# Mutating an antibody Fv against the SWI3B SWIRM domain

The target is the SWIRM domain of SWI/SNF complex subunit SWI3B from Arabidopsis thaliana.

Target sequence (residues unprefixed): IHVPSYSSWFSWTDINDCEVRSLPEFFDSRSSSKNPKFYLYLRNSIIKQYRDDHPRKISFTDVRRTLVSDVVSIRRVFDFLDSWGLINYNSSASAKPL

Starting Fv (heavy chain H: and light chain L:, each numbered sequentially): VH: EVQLVQSGAEVKKPGASVKVSCKASGYPTPYFAIHWVRQAPGQGLEWIGYIITLIDEPTYARKFQGRVTMTADTSTSTVYMELSSLRSEDTAVYYCARRNYISVSTFAYWGQGTLVTVSS VL: DVQVTQSPSSLSASVGDRVTITCRSSQSLYPPFHGNGPSWYLHKPGKAPQLLIYEDDKRASGVPDRFSGSGSGTDFTLTISSLQPEDFATYYCQQMYIGSGTFGQGTKVEIK

Co-folded model of the target and the binder:
């Protein structure tokens, strides 16, 4: 599985500050249902599902079938992972996320 | 600066337990794994396992399963590794280590090491 | 379990020599989201290990260009193009796989 060089920060066991900056709702302690542990689970579950079916792209609907969580949280994490090429990456050149 | 500072040397008898601490500082987020690695005299580096600090979820190498326990105290940013039922073969320098958050595949930060001596 | 084997276990060399150390894993390792290949470390007694090479062929900060890594699949090499006095140490490769880190048994590089 290929990932873009600008996503080399990814770790199954760590959360990078770019994740905290992009998805602050999981790190601001405003909700007991949105926290770092839940984020780590959601992120890793989506990437693992994609990896298990590689090279087939994973859709938001595919993720919704396997993860029981609020739609907004799943969408936010899915779109973040897609933007960083951690899922659905095409080896063609793509713009680096902000 | 990123630092990992370990507790001091220990001398133990066979059958006892040892608990080594590793205090972390200088990190931009508190969400990381601390790995433990040891080196016995005349031997190579041996990976023991890791714990994710805020989640308190350890993973152990198969060889150490059942004898090692890792815990984290987030209030002090300290991770502990406890090895029980000590044998003379457990005499080693024990290191804690962490990945560079820029490069996630390697251990860029290491503690100074803790010598544990198991002698009868 | 993934096994990682280094070769040779020790070698004797002189300053200026070209040195090559090999690392073989028992199965092909594909880190899901990293480049292929192992990390390489230098270790001297009484000091913590020092990262030399990561993601197969990338030098860590401050590592001289005489150190290079290469390889693919299950076979990887560390090369020191011109051995310096400070390079006499033990070298380890490490493979990361599904949250585990396996080290080779080490290669001791000694002065001839």
């Amino acid at each position: 599985i290929h990932v873009p060089s600008y996503s080399s920060w990814f770790s199954w066991t760590d959360i990078n500050d770019c994740e905290v900056r992009s998805l602050p709702e999981f790190f601001d302690s405003r909700s007991s249902s949105k926290n770092p542990k839940f984020y780590l689970y959601l992120r890793n579950s989506i990437i693992k599902q994609y990896r298990d079916d590689h090279p087939r792209k994973i859709s938001f609907t595919d993720v919704r079938r396997t993860l029981v969580s609020d739609v907004v949280s799943i969408r936010r994490v899915f779109d973040f992972l897609d933007s960083w090429g951690l899922i659905n990456y095409n080896s063609s050149a793509s713009a680096k996320p902000l | 600066e990123v630092q990992l500072v370990q507790s001091g040397a220990e001398v133990k008898k066979p059958g006892a337990s040892v608990k080594v601490s590793c205090k972390a500082s200088g990190y931009p987020t508190p969400y990381f794994a601390i790995h433990w690695v040891r080196q016995a005299p005349g031997q190579g580096l041996e990976w023991i396992g890791y714990i994710i600090t805020l989640i308190d979820e350890p993973t152990y190498a198969r060889k150490f399963q059942g004898r090692v326990t890792m815990t984290a105290d987030t209030s002090t940013s300290t991770v502990y590794m406890e090895l029980s039922s000590l044998r003379s073969e457990d005499t080693a320098v024990y290191y804690c280590a962490r990945r560079n958050y820029i490069s996630v595949s390697t251990f860029a930060y290491w503690g100074q090491g803790t010598l544990v001596t198991v002698s009868s | 379990d993934v096994q990682v084997t280094q070769s040779p276990s020790s070698l004797s060399a002189s300053v200026g020599d070209r040195v090559t150390i090999t690392c073989r894993s028992s199965q092909s390792l594909y880190p899901p989201f990293h480049g292929n290949g192992p990390s390489w470390y230098l270790h001297k007694p009484g000091k913590a290990p020092q990262l030399l090479i990561y993601e197969d062929d990338k030098r860590a900060s401050g590592v001289p260009d005489r150190f290079s890594g290469s390889g693919s699949g299950t076979d990887f090499t560390l090369t020191i193009s011109s051995l310096q006095p400070e390079d006499f140490a033990t070298y380890y490769c490490q493979q990361m796989y599904i949250g585990s880190g396996t080290f080779g048994q080490g290669t001791k590089v000694e002065i001839k």

All structures and binding effects here are predictions, and none has been measured.

## Trial 1: L:Phe33Met

With L:Phe33Met, the binder is predicted to bind about as strongly as the starting design. In CDR-L1, phenylalanine rests against a hydrophobic patch of Val3, Phe10, Trp12, Ile47 and Leu86. Methionine trades Trp12 and Ile47 for Ser7 and Ser8, so a flexible nonpolar chain seems an adequate substitute. Only improvements are carried forward, so phenylalanine stays.

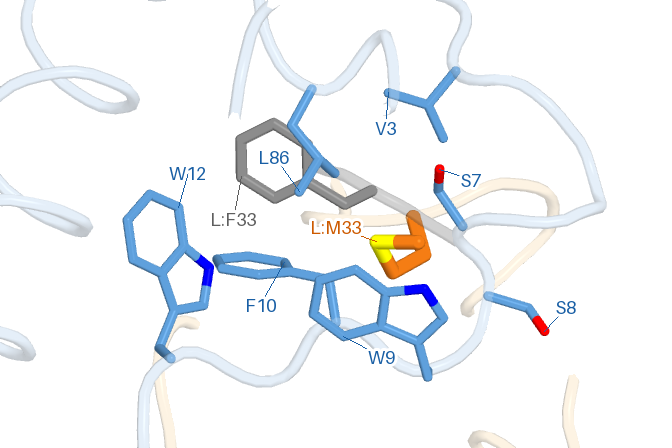
L:Phe33Met, with the old side chain gray, the new one orange, and target residues including Val3, Phe10 and Leu86 blue. The close-ups each come from a single predicted structure, whose polar contacts are dashed; the text goes by what most predictions agree on, which may be fewer bonds.

## Trial 2: H:Phe32Arg

Modelling H:Phe32Arg suggests essentially unchanged binding. This CDR-H1 phenylalanine only grazes Thr13 and Asp14. Arginine could in principle pair with Asp14, but it has no reliable placement to show that it does.

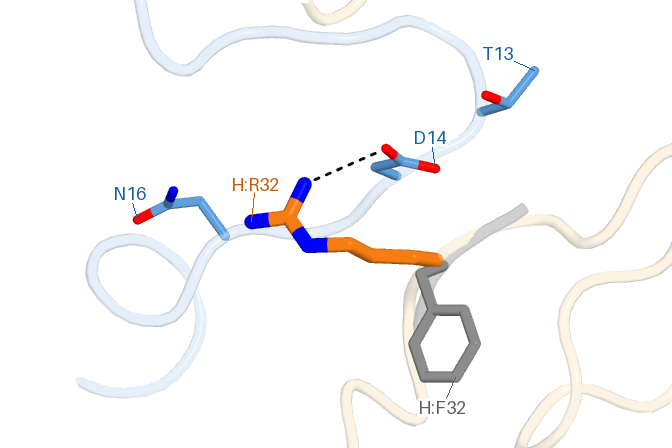
H:Phe32Arg with Thr13, Asp14 and Asn16.

## Trial 3: H:Ile55Gln

Introduced into the starting design, H:Ile55Gln produces a predicted loss in binding. The CDR-H2 isoleucine lies against Lys37 and Leu40. Glutamine's position is uncertain, but its polar amide may be a poor partner for leucine and the hydrocarbon stem of lysine.

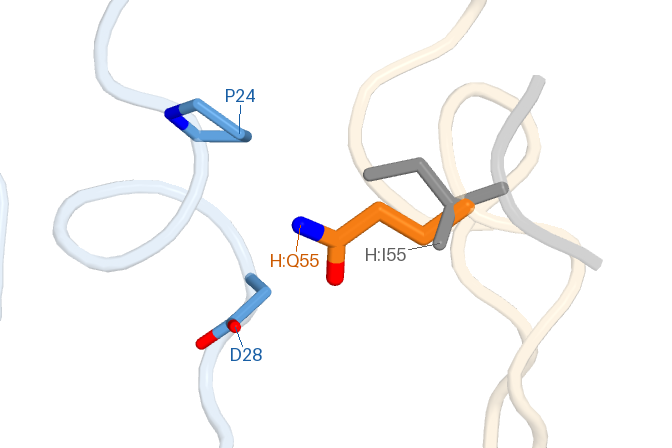
H:Ile55Gln with Pro24 and Asp28, the old binder overlaid on the new pose.

## Trial 4: L:His34Tyr

For L:His34Tyr, the computed effect on binding is neutral. This CDR-L1 histidine brushes Val3, Ser8 and Phe10, so there may be little to lose. The tyrosine cannot be placed with confidence.

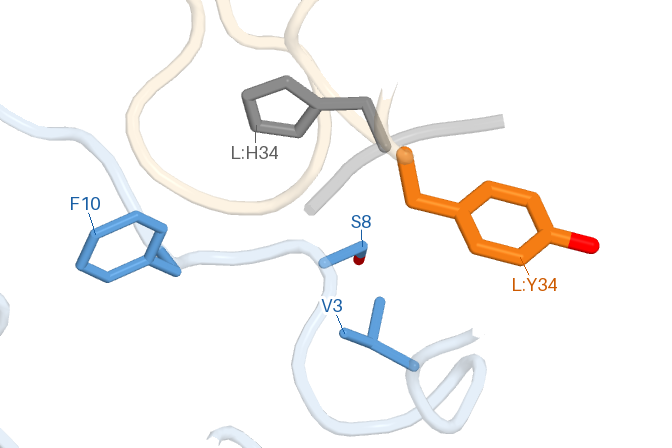
L:His34Tyr with Val3, Ser8 and Phe10.

## Trial 5: H:Phe32Arg, H:Ile52Tyr, H:Tyr101Ile, L:His34Ile

Let's take H:Phe32Arg, H:Ile52Tyr, H:Tyr101Ile and L:His34Ile together. They are predicted to hurt binding. Of the original residues, only H:Ile52 in CDR-H2 makes a firm contact, with Thr13. Tyrosine might crowd that spot, but the new pose is uncertain and no single mutation can be blamed.

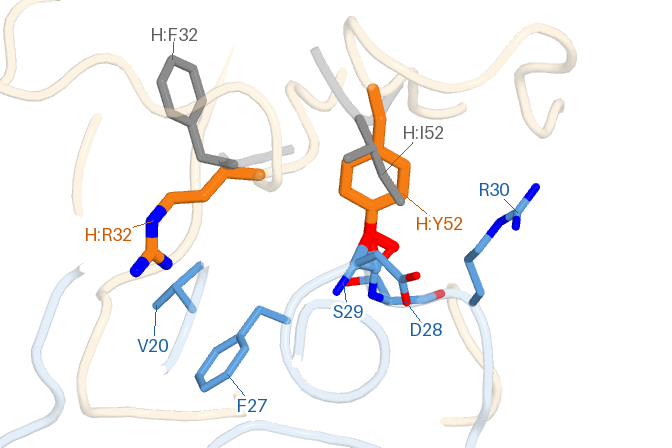
H:Ile52Tyr and H:Phe32Arg with Val20, Phe27 and Asp28, the old binder overlaid on the new pose.

## Trial 7 follows Trial 6 order: L:Phe33Tyr

The binder carrying L:Phe33Tyr is expected to bind about as well as the starting design. Tyrosine keeps the aromatic ring that covers the patch around Phe10 and adds a hydroxyl, though its own contacts are unresolved.

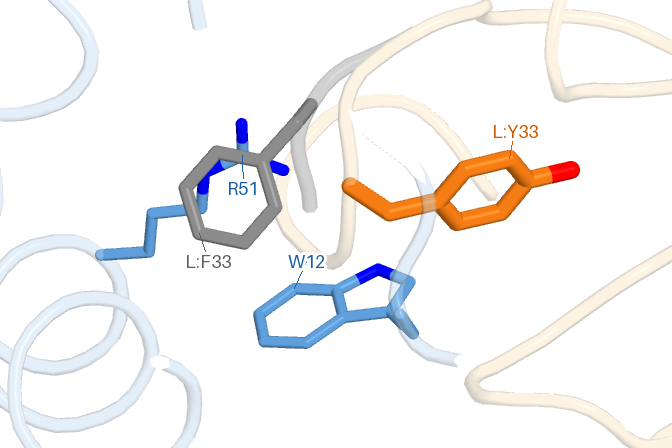
L:Phe33Tyr with Trp12 and Arg51, the old binder overlaid on the new pose.

## Trial 7: H:Tyr101Ser

Modelling H:Tyr101Ser suggests far better binding, and this becomes the best design so far. At this CDR-H3 position, both residues merely skim Trp9 and Asn16. Elsewhere, L:Pro32 gains Ile1, while H:Thr29 loses Ile15 and Asp17, and H:Ile55 loses Leu40. These contacts do not explain so large a gain, although a smaller side chain may let the loop settle more comfortably.

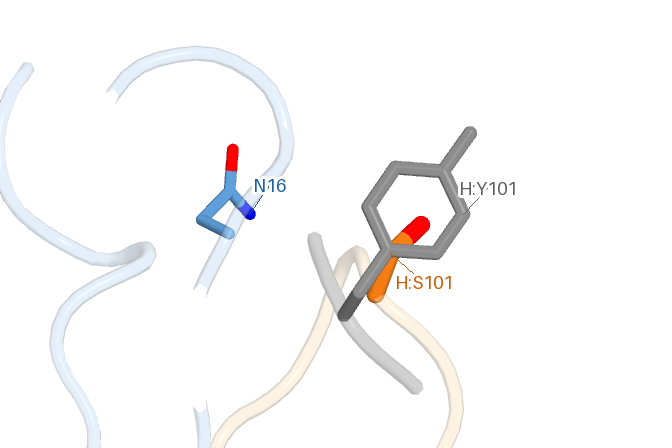
H:Tyr101Ser with Asn16.

## Trial 8: H:Ala33His, H:Leu54Trp, H:Ile102Trp, L:Pro32Trp

Added to the best design so far, H:Ala33His, H:Leu54Trp, H:Ile102Trp and L:Pro32Trp produce a large predicted loss in binding. Beforehand, the H:Ala33 backbone hydrogen-bonds to Asp14, H:Leu54 meets Pro36, H:Ile102 grazes Ser8 and L:Pro32 meets Ile1. Every replacement is bulkier, so crowding is plausible, but no dependable pose confirms it.

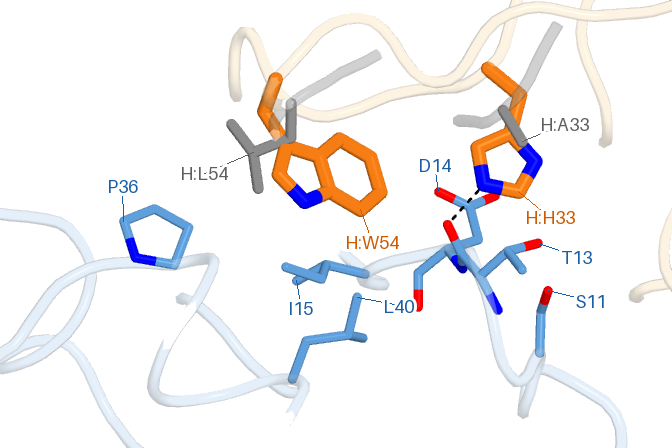
H:Leu54Trp and H:Ala33His with Thr13, Asp14, Pro36 and Leu40.

## Trial 9: H:Phe32Arg, H:Ala33Leu, H:Tyr50Phe, L:His34Asn

For H:Phe32Arg, H:Ala33Leu, H:Tyr50Phe and L:His34Asn, the binding prediction is strongly unfavorable. In the best design so far, H:Phe32 and H:Ala33 engage Asp14, and H:Tyr50 leans on Thr13. The new contacts are uncertain, but changing all three may disturb the fit around this target loop.

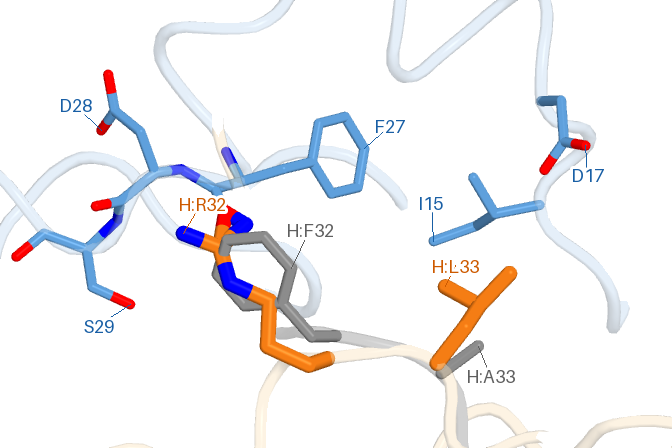
H:Phe32Arg and H:Ala33Leu with Ile15, Asp17 and Phe27, the old binder overlaid on the new pose.

## Trial 10: H:Arg99Ser, H:Asn100Asp, H:Val104Ser, L:Pro32Glu

Consider H:Arg99Ser, H:Asn100Asp, H:Val104Ser and L:Pro32Glu. Together they weaken predicted binding. In CDR-H3, H:Arg99 forms a salt bridge with Asp14 and a hydrogen bond to Ser11, whereas serine offers only a hydrogen bond to Asp14. H:Val104Ser gives up packing against Trp9 and Phe10 for hydrogen bonds to Phe10 and Ser11. L:Glu32 bonds to the Ile1 backbone, and neither H:Asn100 nor its replacement makes a lasting contact. The new hydrogen bonds may not repay the lost charge pairing and nonpolar burial.

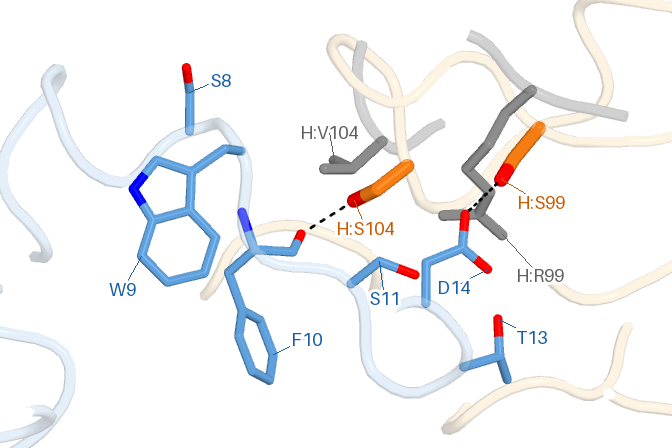
H:Val104Ser and H:Arg99Ser with Trp9, Phe10, Ser11 and Asp14.

## Trial 11: H:Tyr31Val

With H:Tyr31Val, the binder is predicted to bind more weakly than the best design so far. This CDR-H1 position keeps its backbone hydrogen bond and packing with Ile15, but valine no longer reaches Val20 or Phe27. The ring's coverage of that hydrophobic surface probably matters.

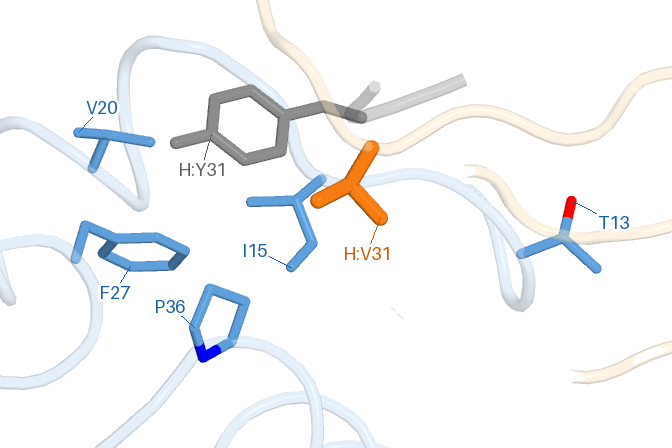
H:Tyr31Val with Ile15, Val20, Phe27 and Pro36.

## Trial 12: H:Arg99Ser

Modelling H:Arg99Ser alone suggests far poorer binding. Arginine's links to Asp14 and Ser11 are removed, and no trustworthy pose emerges. In this design, apparently, nothing makes up for them.

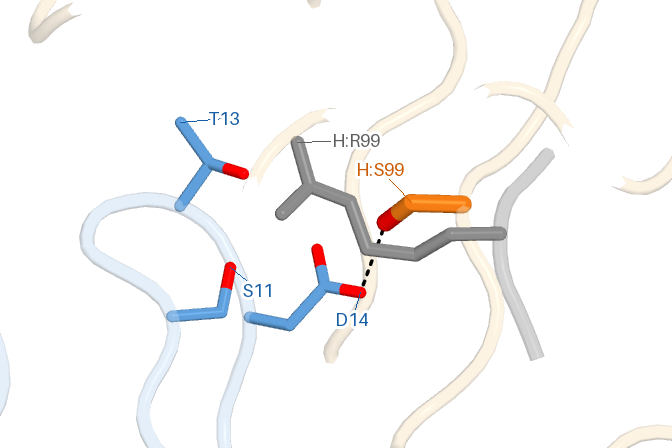
H:Arg99Ser with Ser11, Thr13 and Asp14.

## Trial 13: H:Phe32His, H:Val104Leu, L:Pro32Met, L:Ile98Phe

Introducing H:Phe32His, H:Val104Leu, L:Pro32Met and L:Ile98Phe produces a large drop in computed binding. H:His32 adds a hydrogen bond to Asp14, and L:Phe98 in CDR-L3 settles against Trp12 and Lys48. However, H:Leu104 loses valine's hold on Trp9, Phe10 and Ser11, L:Met32 scarcely reaches Ile1, and H:Arg99 loses its bond to Ser11. The losses may outweigh the gains, though no mutation is isolated.

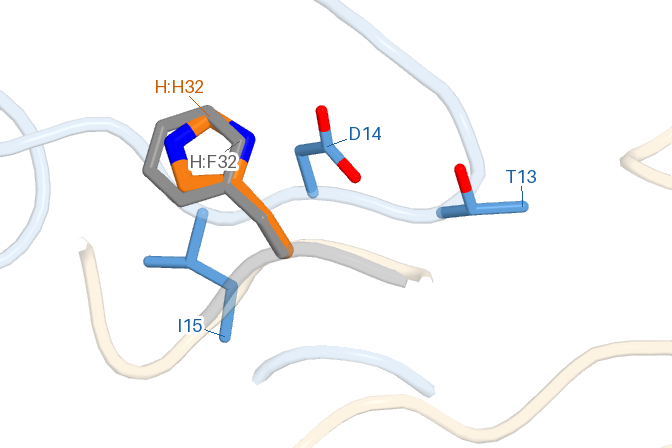
H:Phe32His with Thr13, Asp14 and Ile15.

## Trial 14: L:His34Gly

For L:His34Gly, the prediction is no appreciable effect on binding. Histidine makes only glancing contact with Phe10, and glycine makes none that persists, so this side chain appears dispensable.

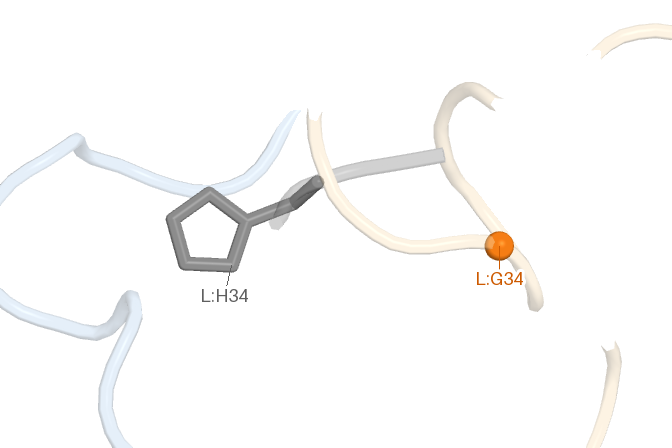
L:His34Gly, the old binder overlaid on the new pose, with no target residue near enough to draw.

## Trial 15: H:Pro30Glu

Let's turn to H:Pro30Glu. It is predicted to help binding and is kept alongside H:Ser101. Neither residue at this CDR-H1 position holds a contact with the target, and H:Val104 loses Phe10, so contacts do not explain the gain. Altered loop flexibility or longer-range electrostatics could contribute.

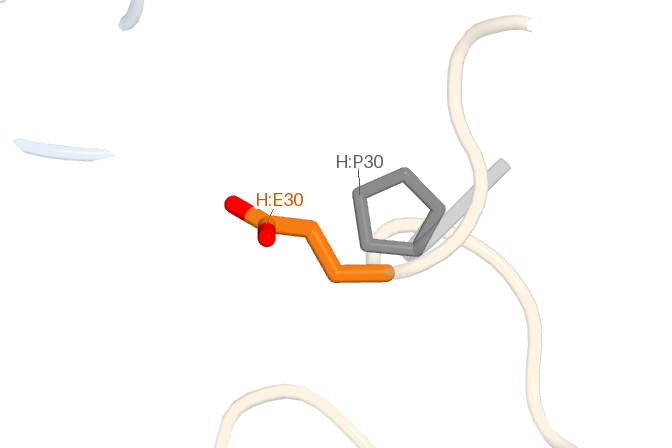
H:Pro30Glu, with no target residue near enough to draw.

## Trial 16: L:Pro32Glu

With L:Pro32Glu, the binder is expected to bind slightly more strongly than the best design so far, and the mutation is kept. Proline here only brushes Val3, whereas glutamate forms a salt bridge with Arg51. Its neighbor L:Phe33 also gains contact with Trp12. Either change could account for the small benefit.

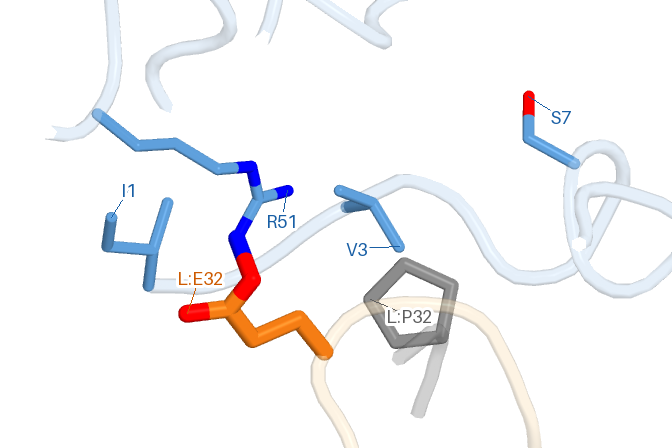
L:Pro32Glu with Ile1, Val3, Ser7 and Arg51.

## Trial 17: L:His34Asn

Modelling L:His34Asn suggests much the same binding, so histidine stays. Its packing against Ser8 gives way to faint contacts with Phe10 and Ser11. The bridge from L:Glu32 to Arg51 and the contact of L:Phe33 with Trp12 also vanish, suggesting that neither is essential.

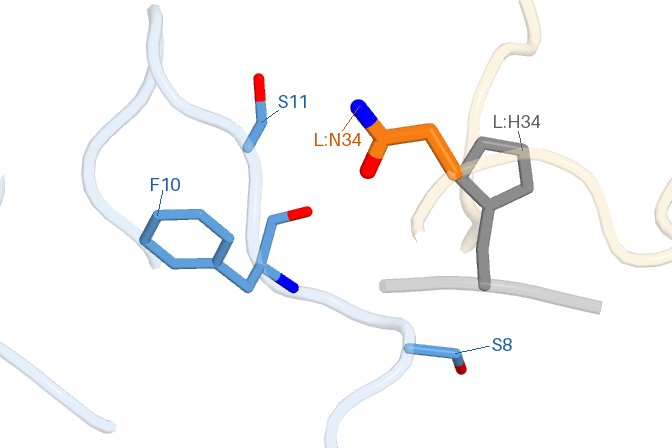
L:His34Asn with Ser8, Phe10 and Ser11.

## Trial 18: H:Tyr31Leu, H:Ile55Leu, H:Arg99Ser, L:His34Gly

Placed in the best design so far, H:Tyr31Leu, H:Ile55Leu, H:Arg99Ser and L:His34Gly produce a large predicted loss in binding. The set removes both the ring spanning Ile15, Val20, Phe27 and Pro36 and the salt bridge to Asp14. The new pose is unreliable, but H:Arg99Ser is a likely contributor, given its effect alone.

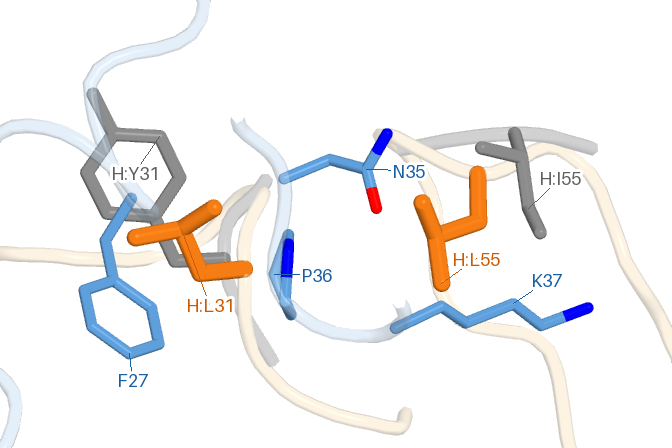
H:Tyr31Leu and H:Ile55Leu with Phe27, Pro36 and Lys37, the old binder overlaid on the new pose.

## Trial 19: H:Ile55Leu, H:Pro58Ala, H:Arg99Ala, H:Ile102Ser

For H:Ile55Leu, H:Pro58Ala, H:Arg99Ala and H:Ile102Ser, the binding prediction is favorable, and all four are kept. H:Leu55 preserves the packing against Lys37 and Leu40, while positions H:58 and H:102 make no lasting contact before or after. H:Ala99 gives up arginine's bonds to Asp14 and Ser11, but H:Ser101 now rests against Asp17 and hydrogen-bonds to its backbone and side chain. A rearranged CDR-H3 may therefore compensate for the missing arginine, though the credit belongs to the whole set.

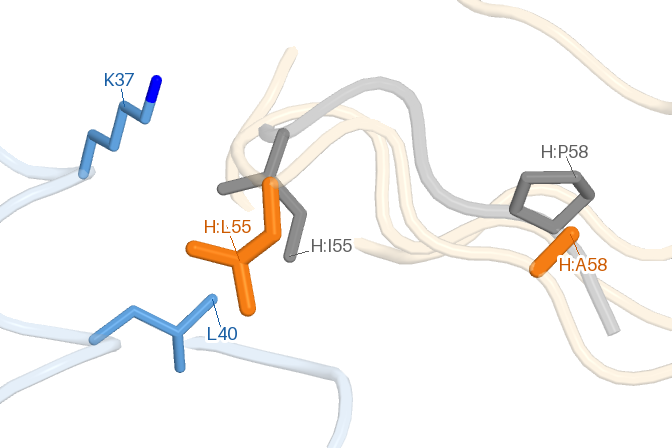
H:Ile55Leu and H:Pro58Ala with Lys37 and Leu40.

## The final design and what the target wants

The design from trial 19 is the best overall and is predicted to bind far better than the start. It carries H:Pro30Glu, H:Ile55Leu, H:Pro58Ala, H:Arg99Ala, H:Tyr101Ser, H:Ile102Ser and L:Pro32Glu, and its interface is modelled with confidence.

Final sequence: VH: EVQLVQSGAEVKKPGASVKVSCKASGYPTEYFAIHWVRQAPGQGLEWIGYIITLLDEATYARKFQGRVTMTADTSTSTVYMELSSLRSEDTAVYYCARANSSSVSTFAYWGQGTLVTVSS VL: DVQVTQSPSSLSASVGDRVTITCRSSQSLYPEFHGNGPSWYLHKPGKAPQLLIYEDDKRASGVPDRFSGSGSGTDFTLTISSLQPEDFATYYCQQMYIGSGTFGQGTKVEIK

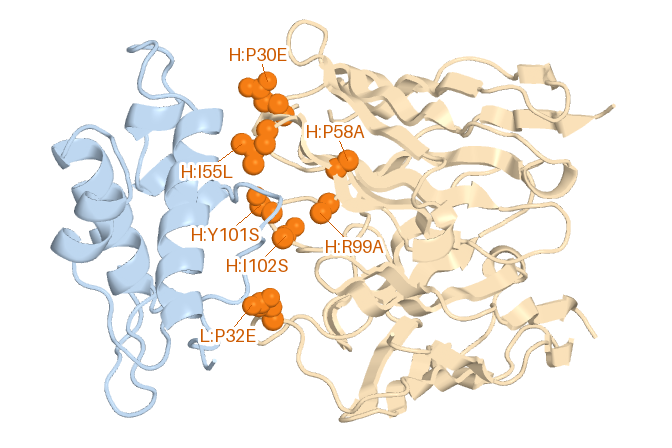
The final complex, with the target pale blue, the binder pale orange and side chains that differ from the start as orange spheres.

The predictions favor nonpolar cover for the target's hydrophobic surfaces. That means a broad ring at H:31 over Ile15, Val20, Phe27 and Pro36, aliphatic side chains at H:54 and H:55 against Lys37 and Leu40, and an aromatic residue or methionine at L:33 near Val3, Phe10 and Leu86. H:Val104 covers Trp9, L:Ile98 meets Trp12, and H:Tyr50 and H:Ile52 rest against Thr13.

On the polar side, they favor backbone hydrogen bonds from H:Tyr31 to Ile15 and from H:Ala33 to Asp14, with a small serine at H:101 bonding to Asn16 and Asp17. Glutamate is mildly preferred at L:32, opposite Arg51, and is also preferred at H:30 for reasons that remain unclear. Position L:34 tolerates varied side chains.

The predictions disfavor valine at H:31, glutamine at H:55 and several bulky replacements at once. They also disfavor removing H:Arg99, except in the combination where CDR-H3 gains another polar anchor at Asp17.